Reading a nanobody interface on glycine cleavage system H protein

The surface this nanobody covers combines a glutamate-rich helix, a second helical stretch, a loop bearing neighbouring methionines and some nearby strands. It belongs to the glycine cleavage system H protein from Acholeplasmataceae. All structures and binding outcomes here are computed, and none has been checked by experiment.

Target sequence: MKKFHKNHLWIKIEGNTAKVGLTSFKLADIGALNFLDLPEEGTRVLKDEGFGSYESTKTTGTFISPVSGVITKVNKDILDNPSSYDMMASEEAILELSDINLDEVNELLTEEEYEAYLENIEH

Starting nanobody: EVQLVESGGGLVQPGGSLRLSCVGSGRGFRRYIVGWYRQAPGQEPEFLARITSSGSTAYADSVKGRFTISRDLAKSTVYLQMDYLKPEDTAVYYCNAIRPSSSDSAWGQGTQVTVSS

Predicted structure:
């Protein structure tokens, strides 16, 4: 099951585990990534709270977690070569979570709701 | 399903200009990220420019200042204005549309641009 956050992260849920990545919209909007700062495996993240940061050619920003859970895997290929994570590679996850709070998933956007949200963003 | 058709390619002298068009059809095309790529024989495709549904643009360093991407939502068309063309710009030019929620994408058939005296 795939869900979306308004901060432009997607989440793919399988049971109580999940993969998290950036949407093609986000990757296109921010430009080429220079750096990602992600927490170590084993770190607990909380829904709607910052957990990491990025720097791109155009801007910097904070990753906001779409759900609460425990980081079990960080995508080291992306950390080692951030520019490879572009709008064509958005299906790649930046991290994986376990022990996710399934009740929080219901508050996330469907794909159609996310795309409708994008239509309402000016500029 | 989104479908794309490129047009506007042709033969042009060095220093000349061309305007490429990418006409999109299908549900939700206005939400898609649209980009231009080019490919010369025996080479990998090169990213040139892209435009999002919000109008944000980005350009490859190799074309910055010479190429301009724009979008006419009413005509479902994305343009690439190419100025000060060089023989090195000779390639097949492709437009690409990417669904903003995923990496699902569509490619056009390509249009040939040849810059030569």
């Amino acid at each position: 099951m795939k869900k979306f956050h308004k901060n432009h992260l997607w989440i793919k849920i399988e049971g109580n585990t999940a993969k998290v990545g950036l949407t093609s919209f986000k990757l296109a909007d921010i430009g080429a990534l220079n750096f990602l700062d992600l927490p170590e495996e084993g770190t607990r993240v909380l829904k709607d709270e910052g957990f990491g940061s990025y720097e791109s050619t155009k801007t910097t920003g904070t990753f906001i977690s779409p759900v609460s859970g425990v980081i079990t895997k960080v995508n080291k290929d992306i950390l080692d070569n951030p520019s490879s994570y572009d709008m064509m590679a958005s299906e790649e996850a930046i991290l994986e979570l376990s022990d996710i709070n399934l009740d929080e998933v219901n508050e996330l956007l469907t794909e159609e709701e996310y795309e409708a949200y994008l239509e309402n963003i000016e500029h | 399903e989104v479908q794309l058709v490129e047009s506007g390619g042709g033969l042009v002298q060095p220093g000349g200009s061309l305007r490429l068009s990418c006409v999109g059809s299908g549900r939700g095309f206005r939400r898609y990220i649209v980009g231009w790529y080019r490919q010369a024989p025996g080479q990998e495709p090169e990213f040139l420019a892209r435009i999002t549904s919000s109008g944000s643009t980005a350009y490859a360093d190799s074309v910055k200042g010479r190429f301009t991407i724009s979008r006419d939502l009413a005509k479902s068309t994305v343009y690439l204005q190419m100025d000060y063309l060089k023989p090195e710009d000779t390639a097949v030019y492709y437009c690409n549309a990417i669904r903003p929620s995923s990496s699902d994408s569509a490619w056009g058939q390509g249009t040939q641009v040849t810059v030569s005296s």

Residues are numbered sequentially along each chain, not by an antibody scheme. Each step mutates the current lead, initially the starting nanobody, and is judged against it.

Step 1. Up, down or flat: predicted binding after R30L?

Prediction: Down. The binder's Arg30, in CDR1, grazes the target's Glu119, whereas leucine makes no lasting contact. Even a loosely placed positive charge probably helps beside this acidic helix. The lead is unchanged.

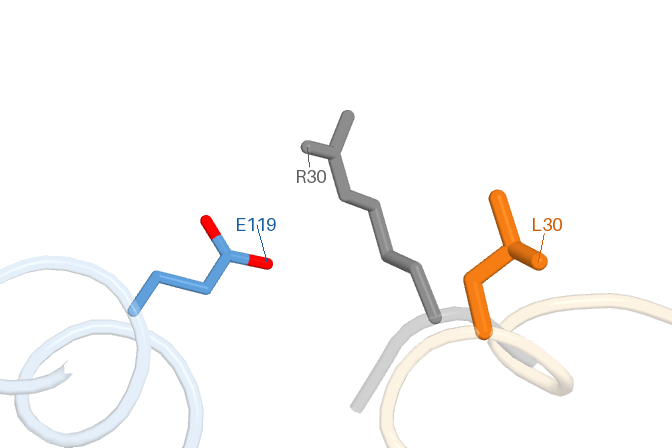
R30L beside target Glu119, with the old side chain gray, the new one orange and target residues blue. Throughout, dashed lines are the polar contacts of just the one model drawn; the text counts only contacts that most of the models share.

Step 2. Would the S54Y and S56Y variant be a stronger or a weaker candidate?

Prediction: Weaker, it seems. In CDR2, Ser54 lightly touches the target's Phe25 and Glu122, and Ser56 its Asp29 and Lys58. With both tyrosines, no reliable binding position emerges. The rings may be too bulky here, though neither can be blamed individually. Both serines stay.

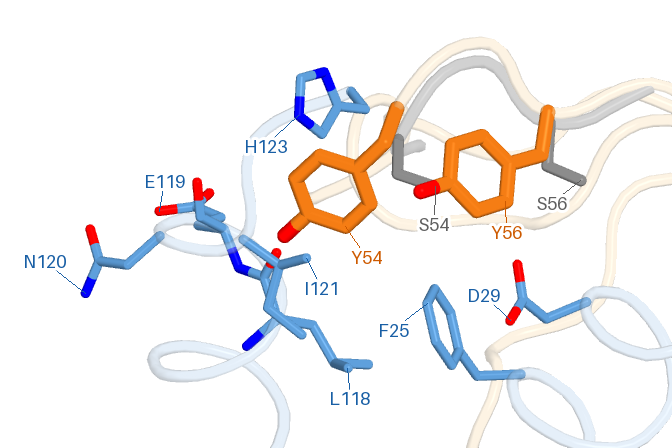
S54Y and S56Y laid onto the lead's pose, near target Phe25, Asp29 and Glu119.

Step 3. Is the variant with R99Y and S101I expected to bind more tightly or more loosely?

Prediction: Far more loosely. In CDR3, Arg99 forms salt bridges with the target's Glu111 and Glu115. Ser101 hydrogen-bonds to both and rests against the target's Phe4 and Tyr114. The variant cannot be placed with confidence, plausibly because it gives up both the charge and the small hydroxyl suited to these carboxylates. It is dropped.

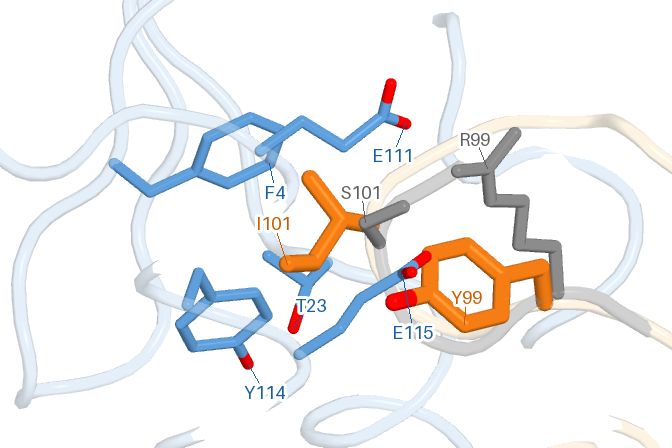
R99Y and S101I laid onto the lead's pose, near target Phe4, Glu111 and Glu115.

Step 4. Any binding benefit from R99L with S103M?

Prediction: None; the pair is a major liability. Leucine cannot replace Arg99's salt bridges. Ser103, also in CDR3, hydrogen-bonds through its backbone to the target's Ser90, something methionine could in principle keep. The lost charge is therefore the likelier cause, but the variant's placement is too uncertain to tell. The lead stands.

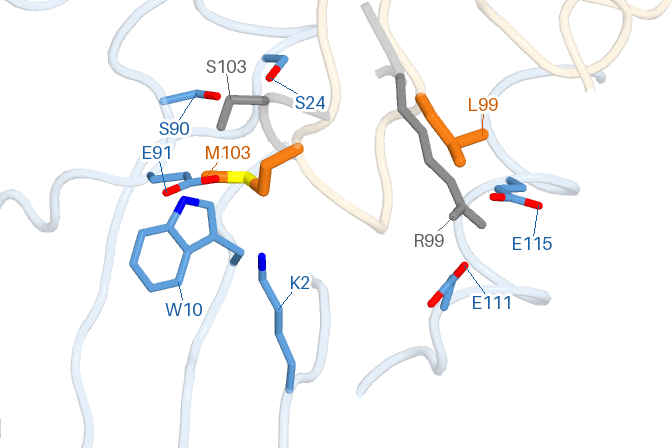
R99L and S103M with target Ser90, Glu111 and Glu115.

Step 5. Does predicted binding rise, fall or hold after R31F and S102R?

Prediction: It falls sharply. Arg31 in CDR1 pairs with the target's Glu112, Glu115 and Glu119, while the backbone of Ser102 in CDR3 bonds to the target's Ser24. The variant has no dependable pose. Lost salt bridges, crowding by the new arginine or both could be responsible. Neither mutation is kept.

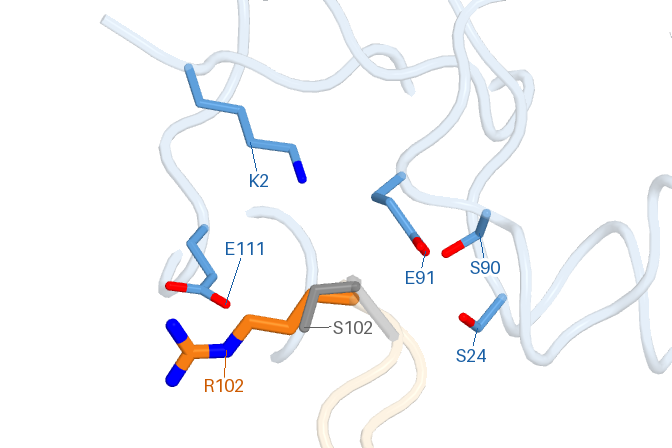
S102R with target Ser24, Ser90 and Glu91.

Step 6. Would R99H with S103T make a stronger or a weaker candidate?

Prediction: Much weaker. Histidine is shorter than arginine and mostly uncharged at neutral pH, so it is a poor partner for the target's Glu111 and Glu115. Threonine is a milder change, though its share is unknown. No convincing complex forms in the model, and the lead remains.

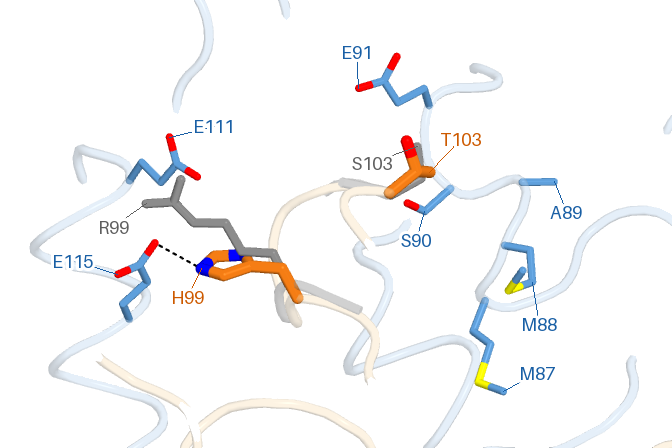
R99H and S103T with target Ser90, Glu111 and Glu115.

Step 7. With S56N and R99D, is the modelled grip tighter or looser?

Prediction: Far looser. Asparagine replaces a serine at the fringe, while aspartate puts a negative charge where Arg99 meets the target's glutamates, probably repelling them. The pose is again unresolved and the variant is discarded. Every replacement of Arg99 fares badly, which implicates it, although each comes with a second mutation.

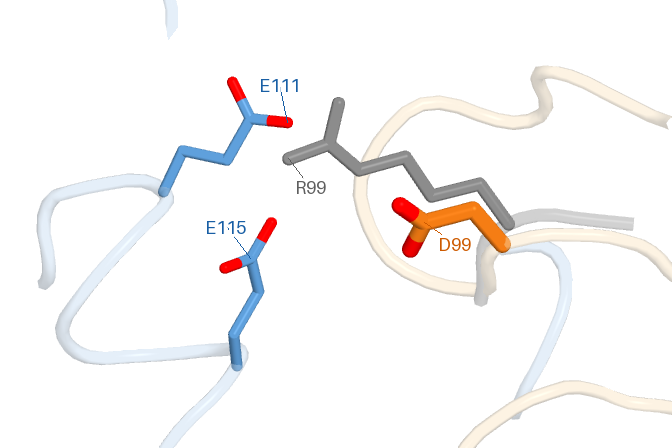
R99D with target Glu111 and Glu115.

Step 8. Does T52I bring any binding benefit?

Prediction: Yes, a benefit. Thr52 in CDR2 skims the target's Phe25 and Ala28; isoleucine does likewise and also reaches Asp29. Elsewhere, the backbones of the binder's Ser54 and Ser103 gain hydrogen bonds to target Glu122 and Ser24 respectively, and Ser103 settles against target Glu91. A nonpolar side chain may seat the binder better, though its own light contacts explain little. This becomes the current lead.

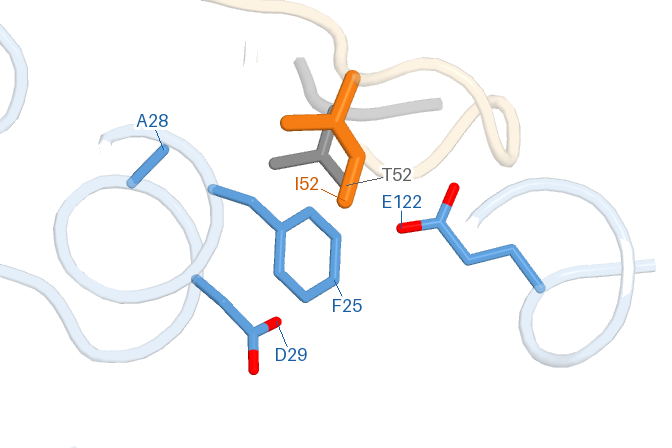
T52I with target Phe25, Ala28 and Asp29.

Step 9. Up, down or flat: predicted binding after S102G and D104T?

Prediction: Up. Gly102 trades serine's backbone bond to the target's Ser24 for faint contact with Ser24, Ser90 and Glu91. CDR3 position 104 has no persistent contact before or after. The binder's Asn96 now meets target Met88, and Ser103 bonds to target Glu111, while Ser101 loses Tyr114 and Glu115. Glycine may let the loop resettle, and removing aspartate may ease repulsion from an acidic surface. Their effects cannot be separated, and both are carried forward.

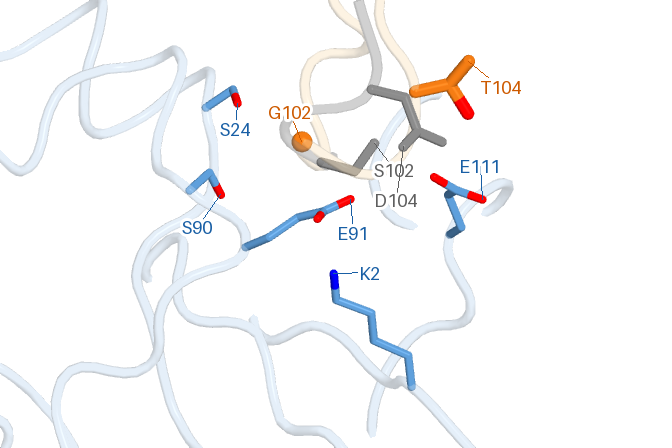
S102G and D104T with target Ser24, Ser90 and Glu91.

Step 10. Would S103G be a stronger or a weaker candidate?

Prediction: Neither; it seems equivalent. Ser103's hydrogen bond to the target's Glu111 disappears, and glycine only brushes Glu91. The binder's Ser101 regains its bond to target Glu115, perhaps compensating. The hydroxyl at 103 looks dispensable, but the lead keeps it.

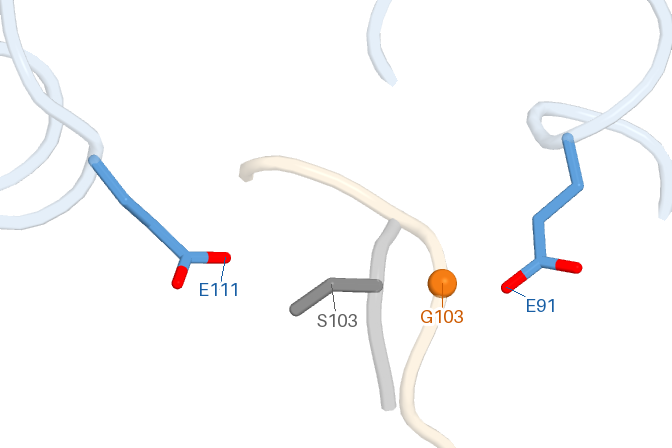
S103G with target Glu91 and Glu111.

Step 11. Is the I52L and S103L variant expected to bind more tightly or more loosely?

Prediction: More tightly. Leu52 keeps isoleucine's light contacts. Leu103 gives up the hydrogen bond to the target's Glu111 and instead lies against Lys2, Phe4 and Glu111. This nonpolar packing on the strands is a plausible source of the gain, though the mutations are not tested apart. Both enter the lead.

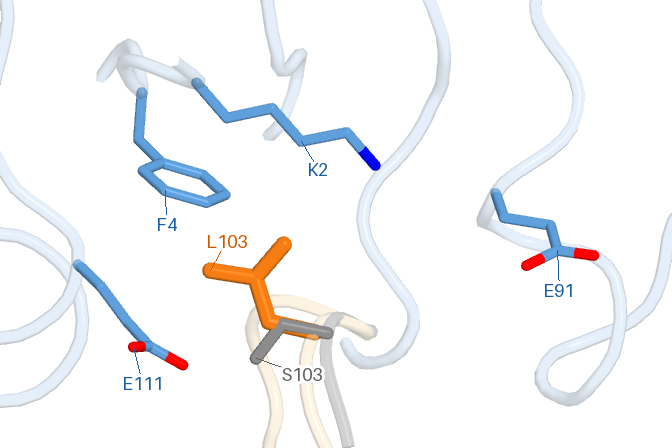
S103L with target Lys2, Phe4 and Glu111.

Step 12. Any binding benefit from A58E with P100K?

Prediction: None; they do great harm. CDR2 position 58 makes no sustained contact with either side chain. Pro100 in CDR3 forms backbone-to-backbone hydrogen bonds with the target's Ser24 and Phe25 and presses against Glu115 and Leu118. Lysine keeps those bonds and the Leu118 contact, adding a salt bridge to Glu122, and the binder's Leu103 reaches target Trp10 and Lys12. However, the binder's Arg31 loses its salt bridges, and Ile33 leaves target Ser24. Losing proline's rigidity may shift the interface, and the added glutamate may also hurt. The lead stands.

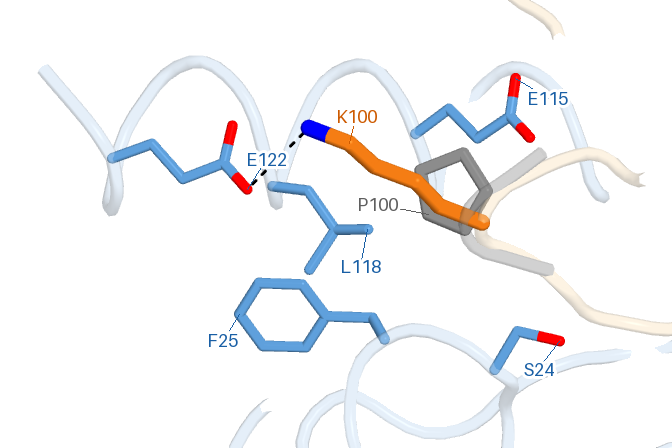
P100K with target Ser24, Phe25, Leu118 and Glu122.

Step 13. Does predicted binding rise, fall or hold after S101N?

Prediction: It falls steeply. In the lead, Ser101 sits against the target's Phe4 and Glu111 and hydrogen-bonds to the latter. Asparagine keeps Phe4 and touches Tyr114, but bonds to Glu115 instead, while the binder's Pro100 loses contact with that glutamate. The larger side chain seems to fit poorly despite being polar. Serine stays.

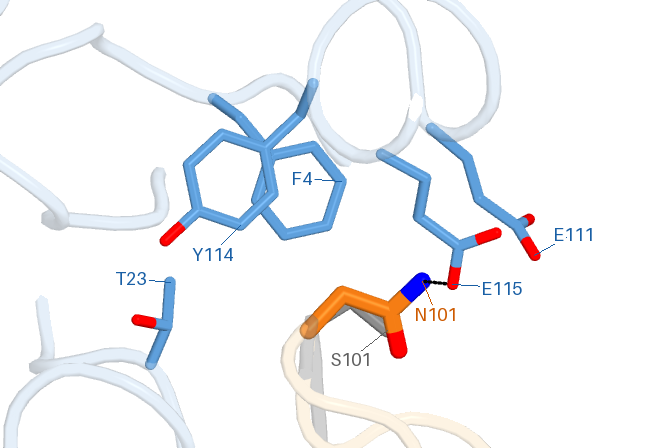
S101N with target Phe4, Glu111, Tyr114 and Glu115.

Step 14. Would S54K make a stronger or a weaker candidate?

Prediction: Neither; it looks about equal. Ser54 rests on the target's Glu122, whereas lysine hydrogen-bonds to the backbone of Glu119 without forming a salt bridge. One peripheral contact apparently substitutes for another, and the lead is unchanged.

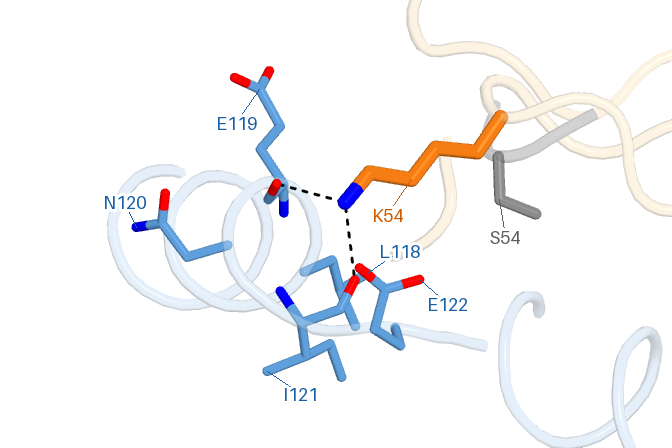
S54K with target Glu119 and Glu122.

Step 15. With S101G, is the modelled grip tighter or looser?

Prediction: Looser. Glycine loses serine's packing and its hydrogen bond to the target's Glu111, leaving glancing contacts with Phe4, Trp10, Tyr114 and their neighbours. The binder's Ile33 gains contact with target Phe25, but that does not make up the loss. Together with asparagine, this suggests a site suited to a small hydroxyl. Serine is retained.

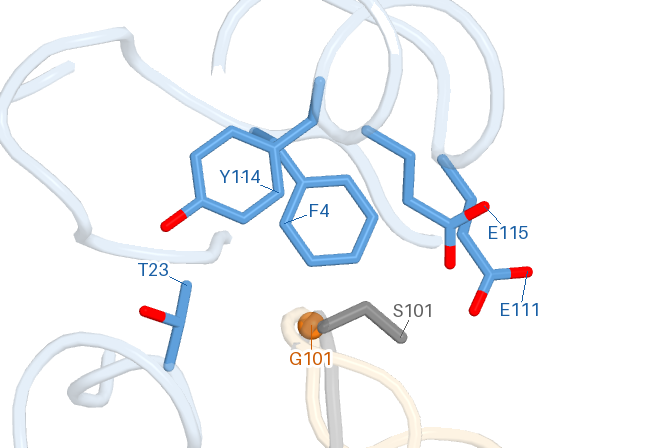
S101G with target Phe4, Glu111 and Tyr114.

Step 16. Does L103F bring any binding benefit?

Prediction: Yes, it helps. Phenylalanine keeps leucine's contacts with the target's Lys2 and Phe4, gives up Glu111, and extends to Trp10, Lys12 and Glu91. The broad ring probably covers the aromatic residues and lysine stems of these strands more fully. It joins the current lead.

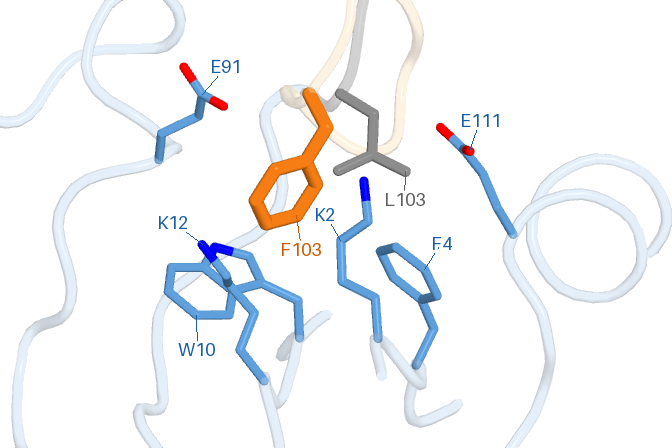
L103F with target Lys2, Phe4, Trp10 and Lys12.

Step 17. Up, down or flat: predicted binding after R31F alone?

Prediction: Far down. Arg31 lies along the target's Glu115 and Glu119 and forms salt bridges with both, while phenylalanine merely leans on Glu119. Packing apparently cannot replace charge here, so this mutation may have sufficed to cause the drop in step 5. Arginine stays.

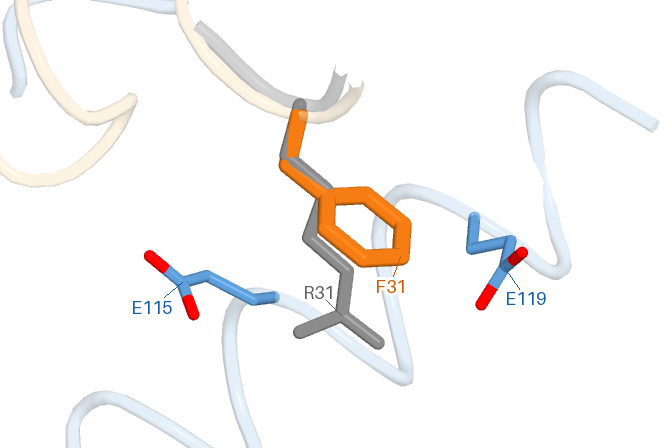
R31F with target Glu115 and Glu119.

Step 18. Would P100T be a stronger or a weaker candidate?

Prediction: Much weaker. Threonine preserves the backbone bonds to the target's Ser24 and Phe25 and the contact with Leu118, exchanging packing on Glu115 for Phe25. Farther away, the binder's Ile33 loses target Ala28, and framework Tyr37 loses target Met88. As with lysine, distant contacts suffer, suggesting that proline holds CDR3 in a shape that seats the whole binder. The lead is kept.

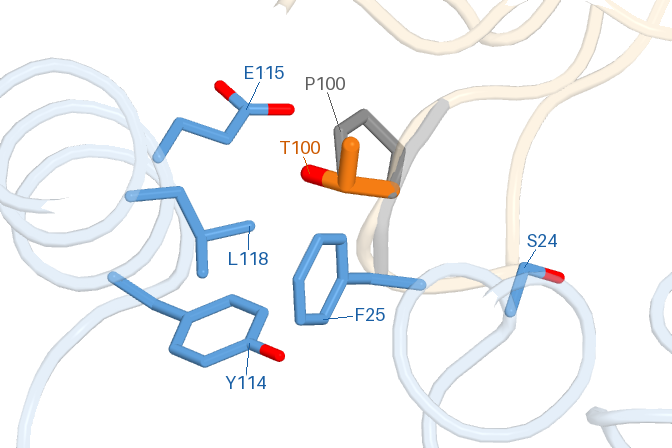
P100T with target Ser24, Phe25, Glu115 and Leu118.

The best design overall is the lead from step 16, carrying T52L, S102G, S103F and D104T. Its predicted binding is far better than the starting nanobody's, and its interface is modelled with confidence.

Final nanobody: EVQLVESGGGLVQPGGSLRLSCVGSGRGFRRYIVGWYRQAPGQEPEFLARILSSGSTAYADSVKGRFTISRDLAKSTVYLQMDYLKPEDTAVYYCNAIRPSGFTSAWGQGTQVTVSS

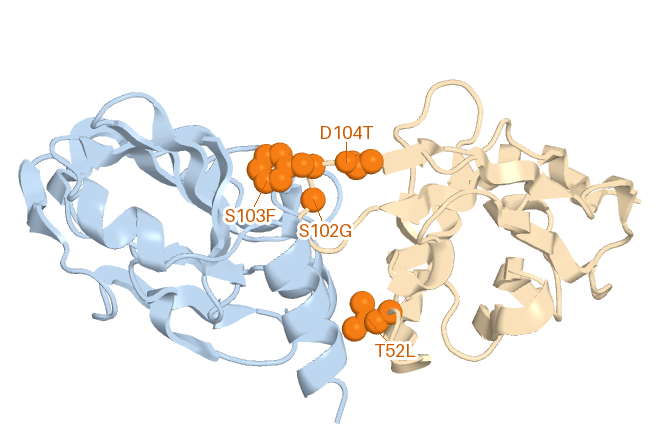
The final complex, with the target pale blue, the binder pale orange and side chains that differ from the start as orange spheres.

The predictions favor positive charge facing the target's acidic helix: binder Arg30 and Arg31 at Glu119, Arg31 and Arg99 at Glu115, and Arg99 at Glu111. In CDR3 they favor a rigid Pro100 with its backbone bonded to target Ser24 and Phe25, a small Ser101 bonded to Glu111, and an aromatic Phe103 against the strands around Phe4 and Trp10. An aliphatic residue at 52 is preferred, and Gly102 and Thr104 are supported as a pair. The binder's Ile33, Tyr37, Arg50, Asn96, Ile98 and Trp107 together cover target Ala28, Met87 and Met88, though their preferences are untested.

The same predictions argue against removing the arginines at 30, 31 or 99, replacing Pro100, enlarging or deleting the side chain at 101, or placing tyrosines at both 54 and 56. On this surface they favor charge at the glutamates, nonpolar bulk at the strands and a precisely shaped loop between them.